Q: What are the starting sequences?

A: The target is a toxin from Sphingomonadaceae: MTSIAFAPGARNDLIDIWSYTFDHWGVEQADAYTADIHAALHAAADQSPKAQSINMVRAGYWRIRTGSHICYFTRADKDIIVMRILHERMDAASIL

The binder is a nanobody, numbered sequentially rather than by an antibody scheme: EVQLVESGGGLVRAGGSLRLSCAASLRPDTFLFATFGWFRQDPGKEREFVAAINSLTGRTSYPDSVKGRFTISKDNARNAVYLQMNNLKPEDTAVYYCAVRLLLRGNLGTYDYWGQGTQVTVSS

The predicted pose of the binder on its target:
């Protein structure tokens, strides 16, 4: 059984992404975009080859892209802890 | 499978208050990516929307018939949703149902899973 947990920063990132998308494109797009993020995280928990180790940037971290955002997470067996969800143009090395 | 269990219904005098609870058998991540709703129904009538909450953002929605009297809320730690009903009127008498819409890619339905309901009776 796979567990996906969200650190406080990632939870806040999700809320910000939903709200921004809602403000610009409405509720249907906000729901769909956040559903895509959730699906990508399930794929990452299921060991999708789209999830990349980024040990060179931050030890023990992984990333997976969805839309214009990148989810950064750590692993323990099949479980993942999502640490941040940042826009693709952000400098993750400065933020993580 | 998703199971929703309502509780807190009962008999109350007009002007009184009740708090309904809905326990959801959902994974914590699934609970977060969901919209929960309360609906009510009299026998032989269509179900009526009462309240909704987006679990991620906490945004709520109500029809005019209950706005200002009813408040939906959530508790992420307990995987639970609540409906606080104040200043109850006889016309609020109904079976109240908890329902959930999971935010899944390609899901075009409104509410996919429903509880069995809890009776609320408001006497004069």
């Amino acid at each position: 059984m796979t567990s996906i947990a969200f650190a406080p920063g990632a939870r806040n990132d999700l809320i910000d992404i939903w709200s921004y998308t809602f403000d610009h494109w409405g509720v249907e797009q906000a729901d769909a975009y956040t559903a895509d993020i959730h699906a990508a995280l399930h794929a990452a928990a299921d060991q999708s080859p789209k999830a990349q180790s980024i040990n060179m940037v931050r030890a023990g971290y992984w990333r997976i892209r969805t839309g214009s955002h990148i989810c950064y997470f750590t692993r323990a067996d099949k479980d993942i802890i999502v640490m941040r969800i940042l826009h693709e143009r952000m400098d993750a090395a400065s933020i993580l | 499978e998703v199971q929703l269990v309502e509780s807190g219904g009962g008999l109350v005098r007009a002007g009184g208050s009740l708090r309904l609870s809905c326990a959801a058998s959902l994974r914590p991540d699934t609970f977060l990516f969901a919209t929960f709703g309360w609906f009510r129904q009299d026998p032989g009538k269509e179900r009526e929307f009462v309240a909704a909450i987006n679990s991620l953002t906490g945004r709520t929605s109500y029809p005019d018939s209950v706005k200002g009297r009813f408040t939906i809320s959530k508790d992420n730690a307990r995987n639970a949703v609540y409906l606080q009903m104040n200043n109850l009127k006889p016309e609020d008498t109904a079976v109240y149902y908890c329902a959930v819409r999971l935010l899944l890619r390609g899901n075009l339905g409104t509410y996919d899973y429903w509880g069995q309901g809890t009776q609320v009776t408001v006497s004069s």

Q: Where is the site?

A: It spans the target's N-terminal strand, with Ile4 and Phe6, and helical surface including Leu14, Ile15, Trp18, Asp31, His38 and His42. All structures and outcomes here are computed from models of the complex, not measured.

Q: What does L104R do in CDR3?

A: It is predicted to stabilize the complex and becomes the baseline. Leucine and arginine alike only graze target Ala35, but neighboring binder Arg105 gains packing on target Ala32, so the benefit may be indirect.

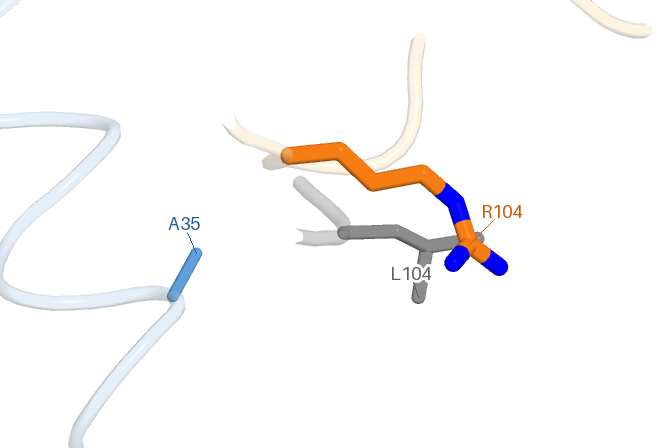
L104R beside target Ala35, with the old side chain gray, the new one orange and target residues blue. Only one of the repeated predictions is pictured each time, with dashes for its possible hydrogen bonds; the text counts only contacts that most of the models share.

Q: And T30D, in CDR1?

A: It ranks level with the baseline and is not kept. Threonine brushes target His38, and aspartate brushes His42 as well. Binder Leu108 gains packing on target Asp31 and Ala32 while Arg105 loses Ala32, perhaps an even trade.

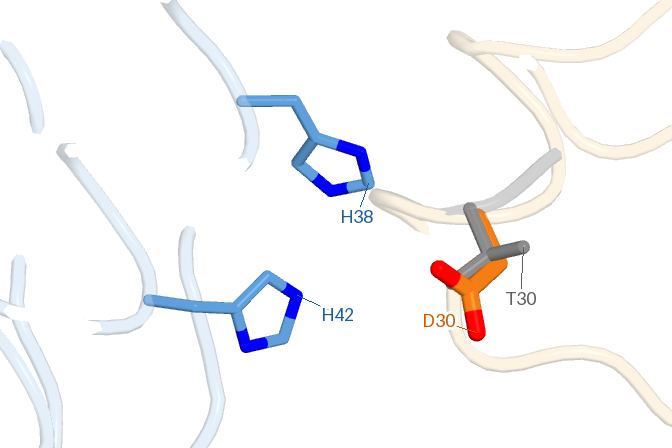
T30D with target His38 and His42.

Q: What about R59M+R105Y?

A: This candidate scores below the baseline. In CDR2, Met59 packs against target Trp18 and Phe22, as arginine does. Tyr105 gives up arginine's Ala32 packing and salt bridge to target Asp36, merely skimming Ala35 and Asp36. The contacts change more at 105, but either substitution could be responsible.

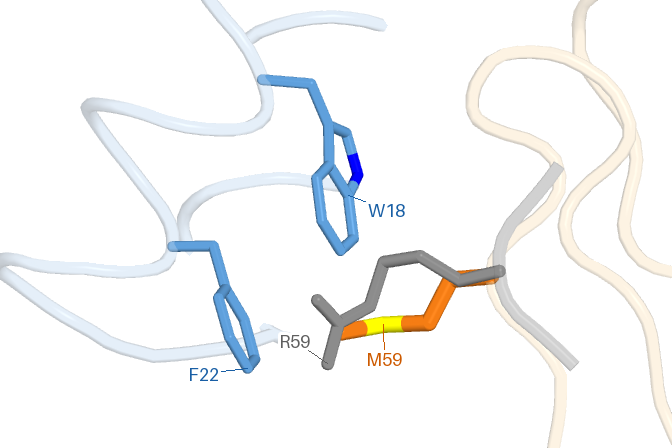
R59M with target Trp18 and Phe22.

Q: How does R105N fare?

A: The ranking is essentially unchanged, so the baseline stays. Asparagine makes no steady target contact, which suggests that arginine's salt bridge and packing are dispensable.

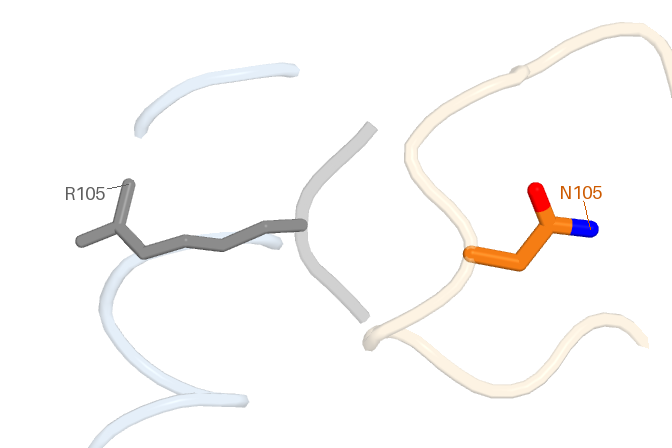
R105N, with the old binder laid onto the new pose and no target residue near enough to draw.

Q: What happens with L108V, in CDR3?

A: It gives a predicted gain and joins the baseline. Leucine packs on target Val27, while valine reaches both Val27 and Glu28. The shorter, branched side chain may fit more snugly here.

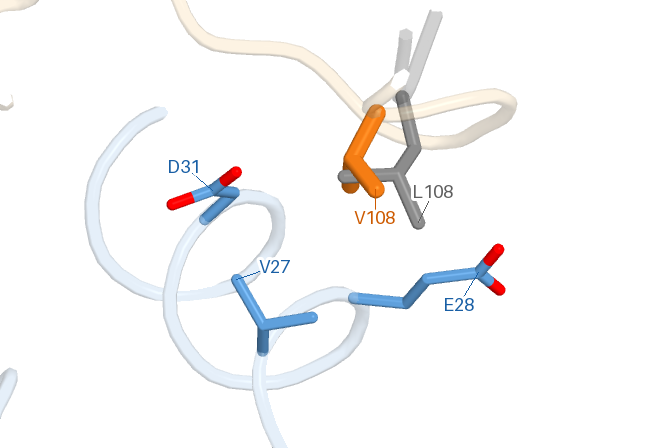
L108V with target Val27, Glu28 and Asp31.

Q: And L56Y, in CDR2?

A: It ranks far lower. Leucine rests against the hydrophobic patch of target Leu14, Ile15 and Trp18. With tyrosine, the complex cannot be modelled confidently, so the new contacts are unknown. A larger, rigid ring with a polar tip may not fit that patch.

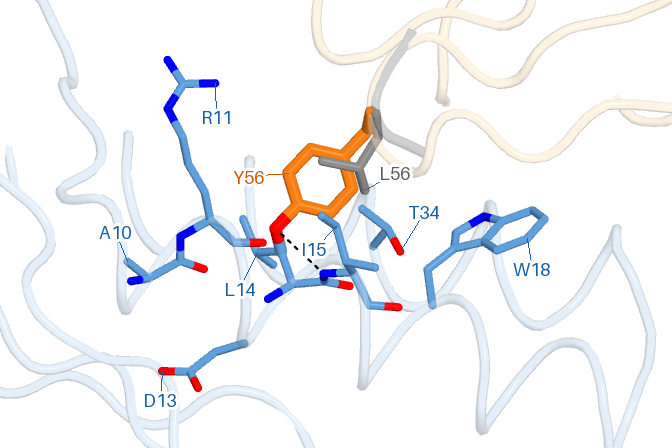
L56Y with target Ala10, Arg11, Asp13, Leu14, Ile15, Trp18 and Thr34.

Q: What does D29T do in CDR1?

A: The predicted loss is large. Aspartate packs on target Ile4 and hydrogen-bonds to His38 and His42. Threonine keeps only the packing, and binder Val108 also loses target Val27. The carboxylate, a good partner for histidines, probably anchors this loop.

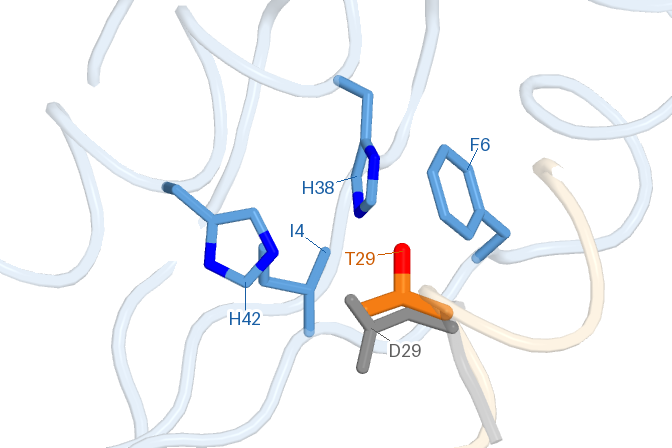
D29T with target Ile4, Phe6, His38 and His42.

Q: How about T30L+V108H?

A: Together they score far below the baseline. Leu30 only grazes target His38, like threonine. His108 keeps valine's contact with target Glu28 but not Val27, and binder Arg105 comes off Ala32. Histidine may be too bulky there, though neither substitution is isolated.

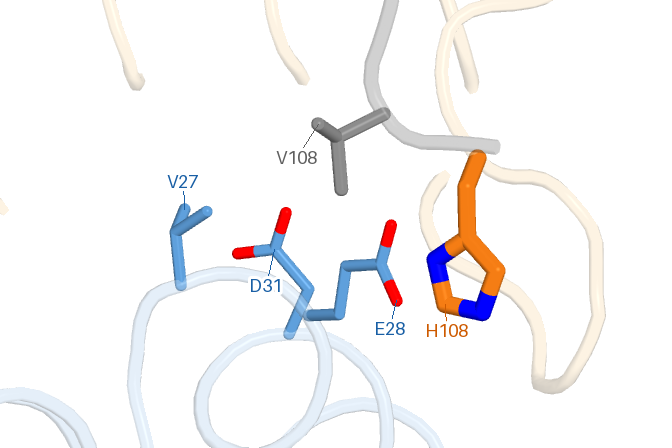
V108H with target Val27, Glu28 and Asp31.

Q: And R105V?

A: It is predicted to destabilize the complex. Valine retains the Ala32 packing and loses the Asp36 salt bridge. Asparagine loses both at no apparent cost, so the contacts do not explain this. Valine's branching close to the backbone may suit the loop poorly.

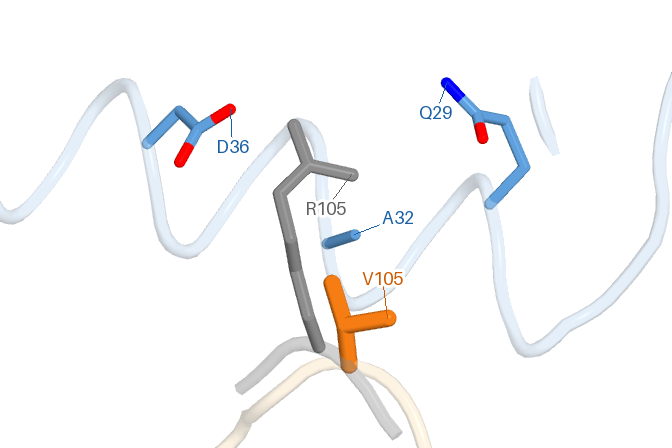
R105V with target Gln29, Ala32 and Asp36.

Q: What about G106Q, also in CDR3?

A: The candidate ranks lower. Glycine lightly touches target Glu28, glutamine finds no lasting contact, and binder Val108 loses Val27. Glycine may permit a backbone shape that other residues resist.

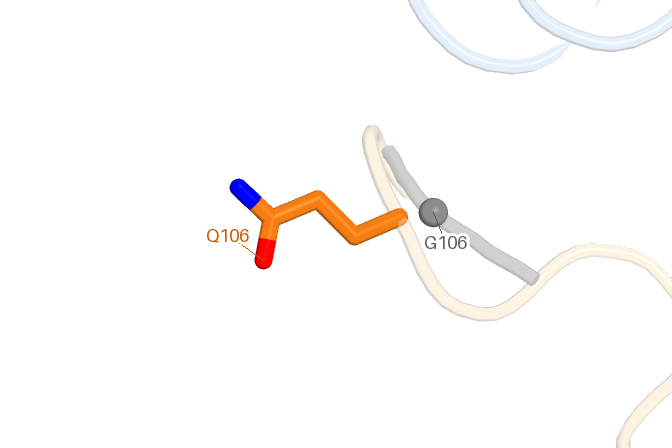
G106Q, with no target residue near enough to draw.

Q: What comes of N54S+G106L?

A: A large predicted loss follows. In CDR2, Asn54 brushes target Trp18 and Asp31, whereas serine holds no steady contact. Neither does Leu106, and Val108 again loses Val27. This fits a preference for glycine at 106, although the serine may share the blame.

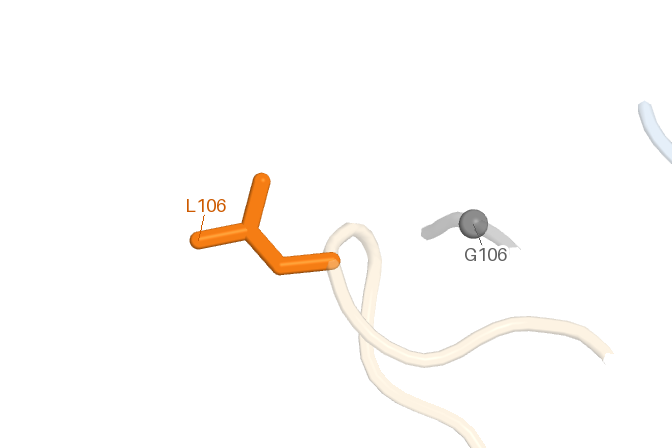
G106L, with the old binder laid onto the new pose and no target residue near enough to draw.

Q: And F33N+N54L?

A: This pair ranks far below the baseline, and its predicted pose is too uncertain to read. In the baseline, CDR1's Phe33 packs among target Phe6, Leu14, Thr34 and His38, while Asn54 lies near Asp31. Putting a polar group in a largely nonpolar pocket, or a greasy one beside a charge, could each be costly.

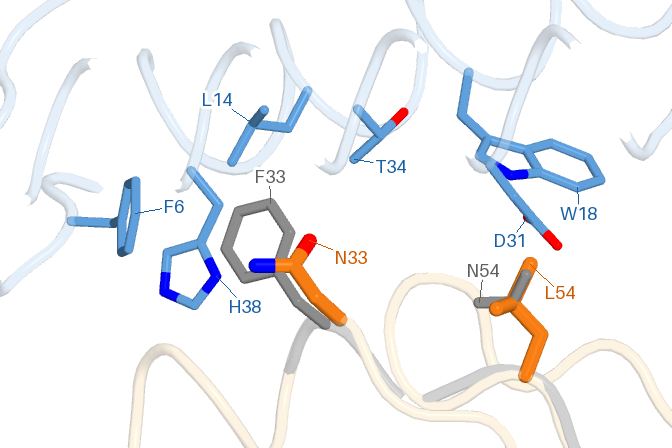
F33N+N54L laid onto the earlier design's pose, with target Phe6, Leu14, Trp18, Asp31, Thr34 and His38.

Q: How does T57V+L103H fare?

A: It scores above the baseline and replaces it. In CDR2, Thr57 packs on target Trp18, and valine adds Ile15, plausibly because a methyl suits that hydrophobic patch better than a hydroxyl. In CDR3, His103 packs on target Asp31 as leucine does, but offers a more polar neighbor. Binder Asn54 gains a hydrogen bond to Asp31 and Arg105 one to Gln29, while Val108 loses Val27. The credit belongs to the pair.

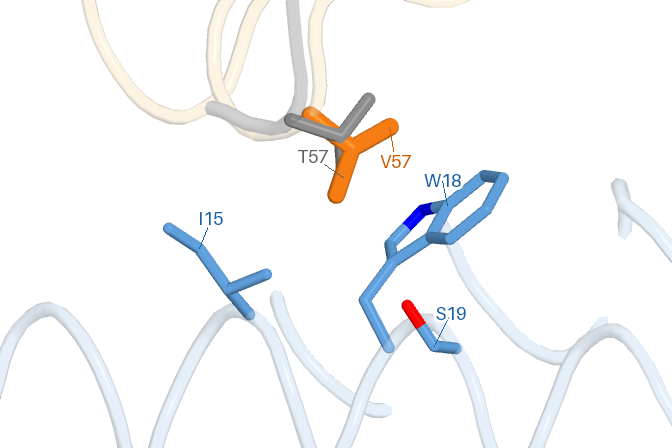
T57V with target Ile15, Trp18 and Ser19.

Q: What does F33M do?

A: It ranks about the same and is not adopted. Methionine keeps phenylalanine's contacts with target Thr34 and His38 but not Phe6 or Leu14, and binder Leu32 loses its packing on target Arg11. A sizable, flexible hydrophobic side chain apparently suffices.

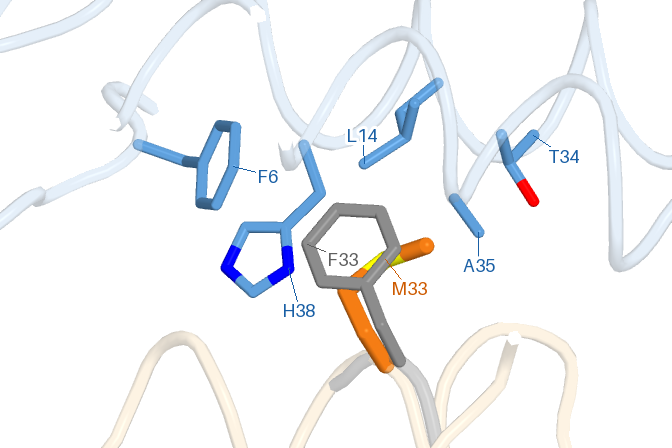
F33M with target Phe6, Leu14, Thr34, Ala35 and His38.

Q: And D29F?

A: The result is a predicted loss. Phenylalanine packs broadly, on target Ile4, Phe6, His38, Leu41 and His42, but cannot make aspartate's hydrogen bonds. Binder Leu32 also loses Arg11, and Arg105 its bond to Gln29. With threonine's result, this suggests that packing does not replace the bonds to the histidines.

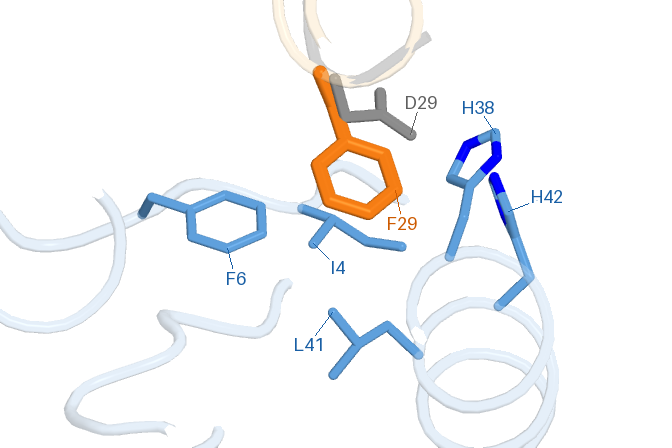
D29F with target Ile4, Phe6, His38, Leu41 and His42.

Q: What about F33P?

A: It is predicted to destabilize the complex greatly. Proline packs on target Ala35 and His38, leaving Phe6, Leu14 and Thr34. Binder Phe31 takes over Phe6 and Leu14, and its backbone hydrogen-bonds to His38, but Asp29 loses Ile4 and both histidines. Unlike methionine, proline seems to reshape CDR1 and dislodge that anchor.

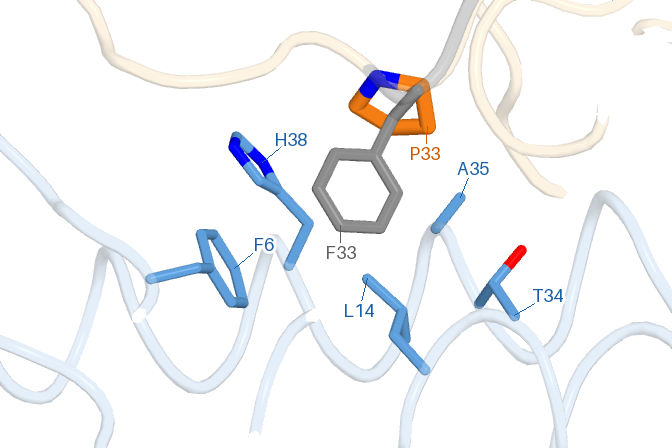
F33P with target Phe6, Leu14, Thr34, Ala35 and His38.

Q: Which design comes out best?

A: The one carrying T57V+L103H+L104R+L108V ranks far higher than the start and has a confidently predicted interface: EVQLVESGGGLVRAGGSLRLSCAASLRPDTFLFATFGWFRQDPGKEREFVAAINSLVGRTSYPDSVKGRFTISKDNARNAVYLQMNNLKPEDTAVYYCAVRLHRRGNVGTYDYWGQGTQVTVSS

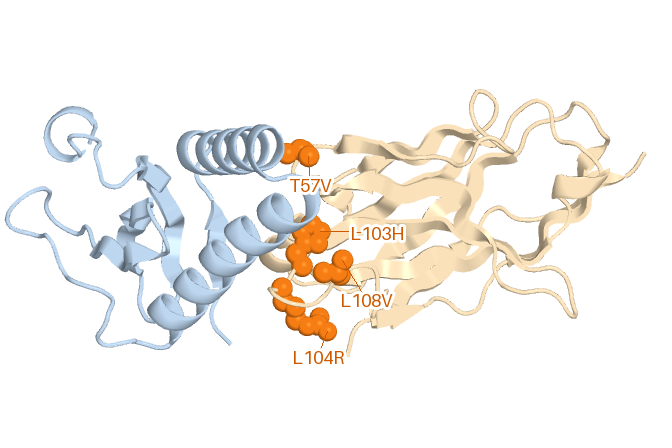
The final complex, with the target pale blue, the binder pale orange and side chains that differ from the start as orange spheres.

Q: What does this target want from a binder?

A: In CDR1, the predictions favor aspartate at 29, hydrogen-bonding to target His38 and His42, and a sizable hydrophobic residue at 33, phenylalanine or methionine. In CDR2, they favor aliphatic side chains against target Ile15 and Trp18: Leu56, and Val57 as paired with His103. Target Asp31 is surrounded by polar binder residues, with Asn54 hydrogen-bonding, Arg101 forming a salt bridge and His103 packing, though their separate contributions are unknown.

In CDR3, the predictions prefer arginine at 104, glycine at 106 and compact valine at 108, while 105 accepts arginine or asparagine. They argue against tyrosine at 56, proline at 33, valine at 105, replacing Gly106, and trading Asp29's hydrogen bonds for more packing.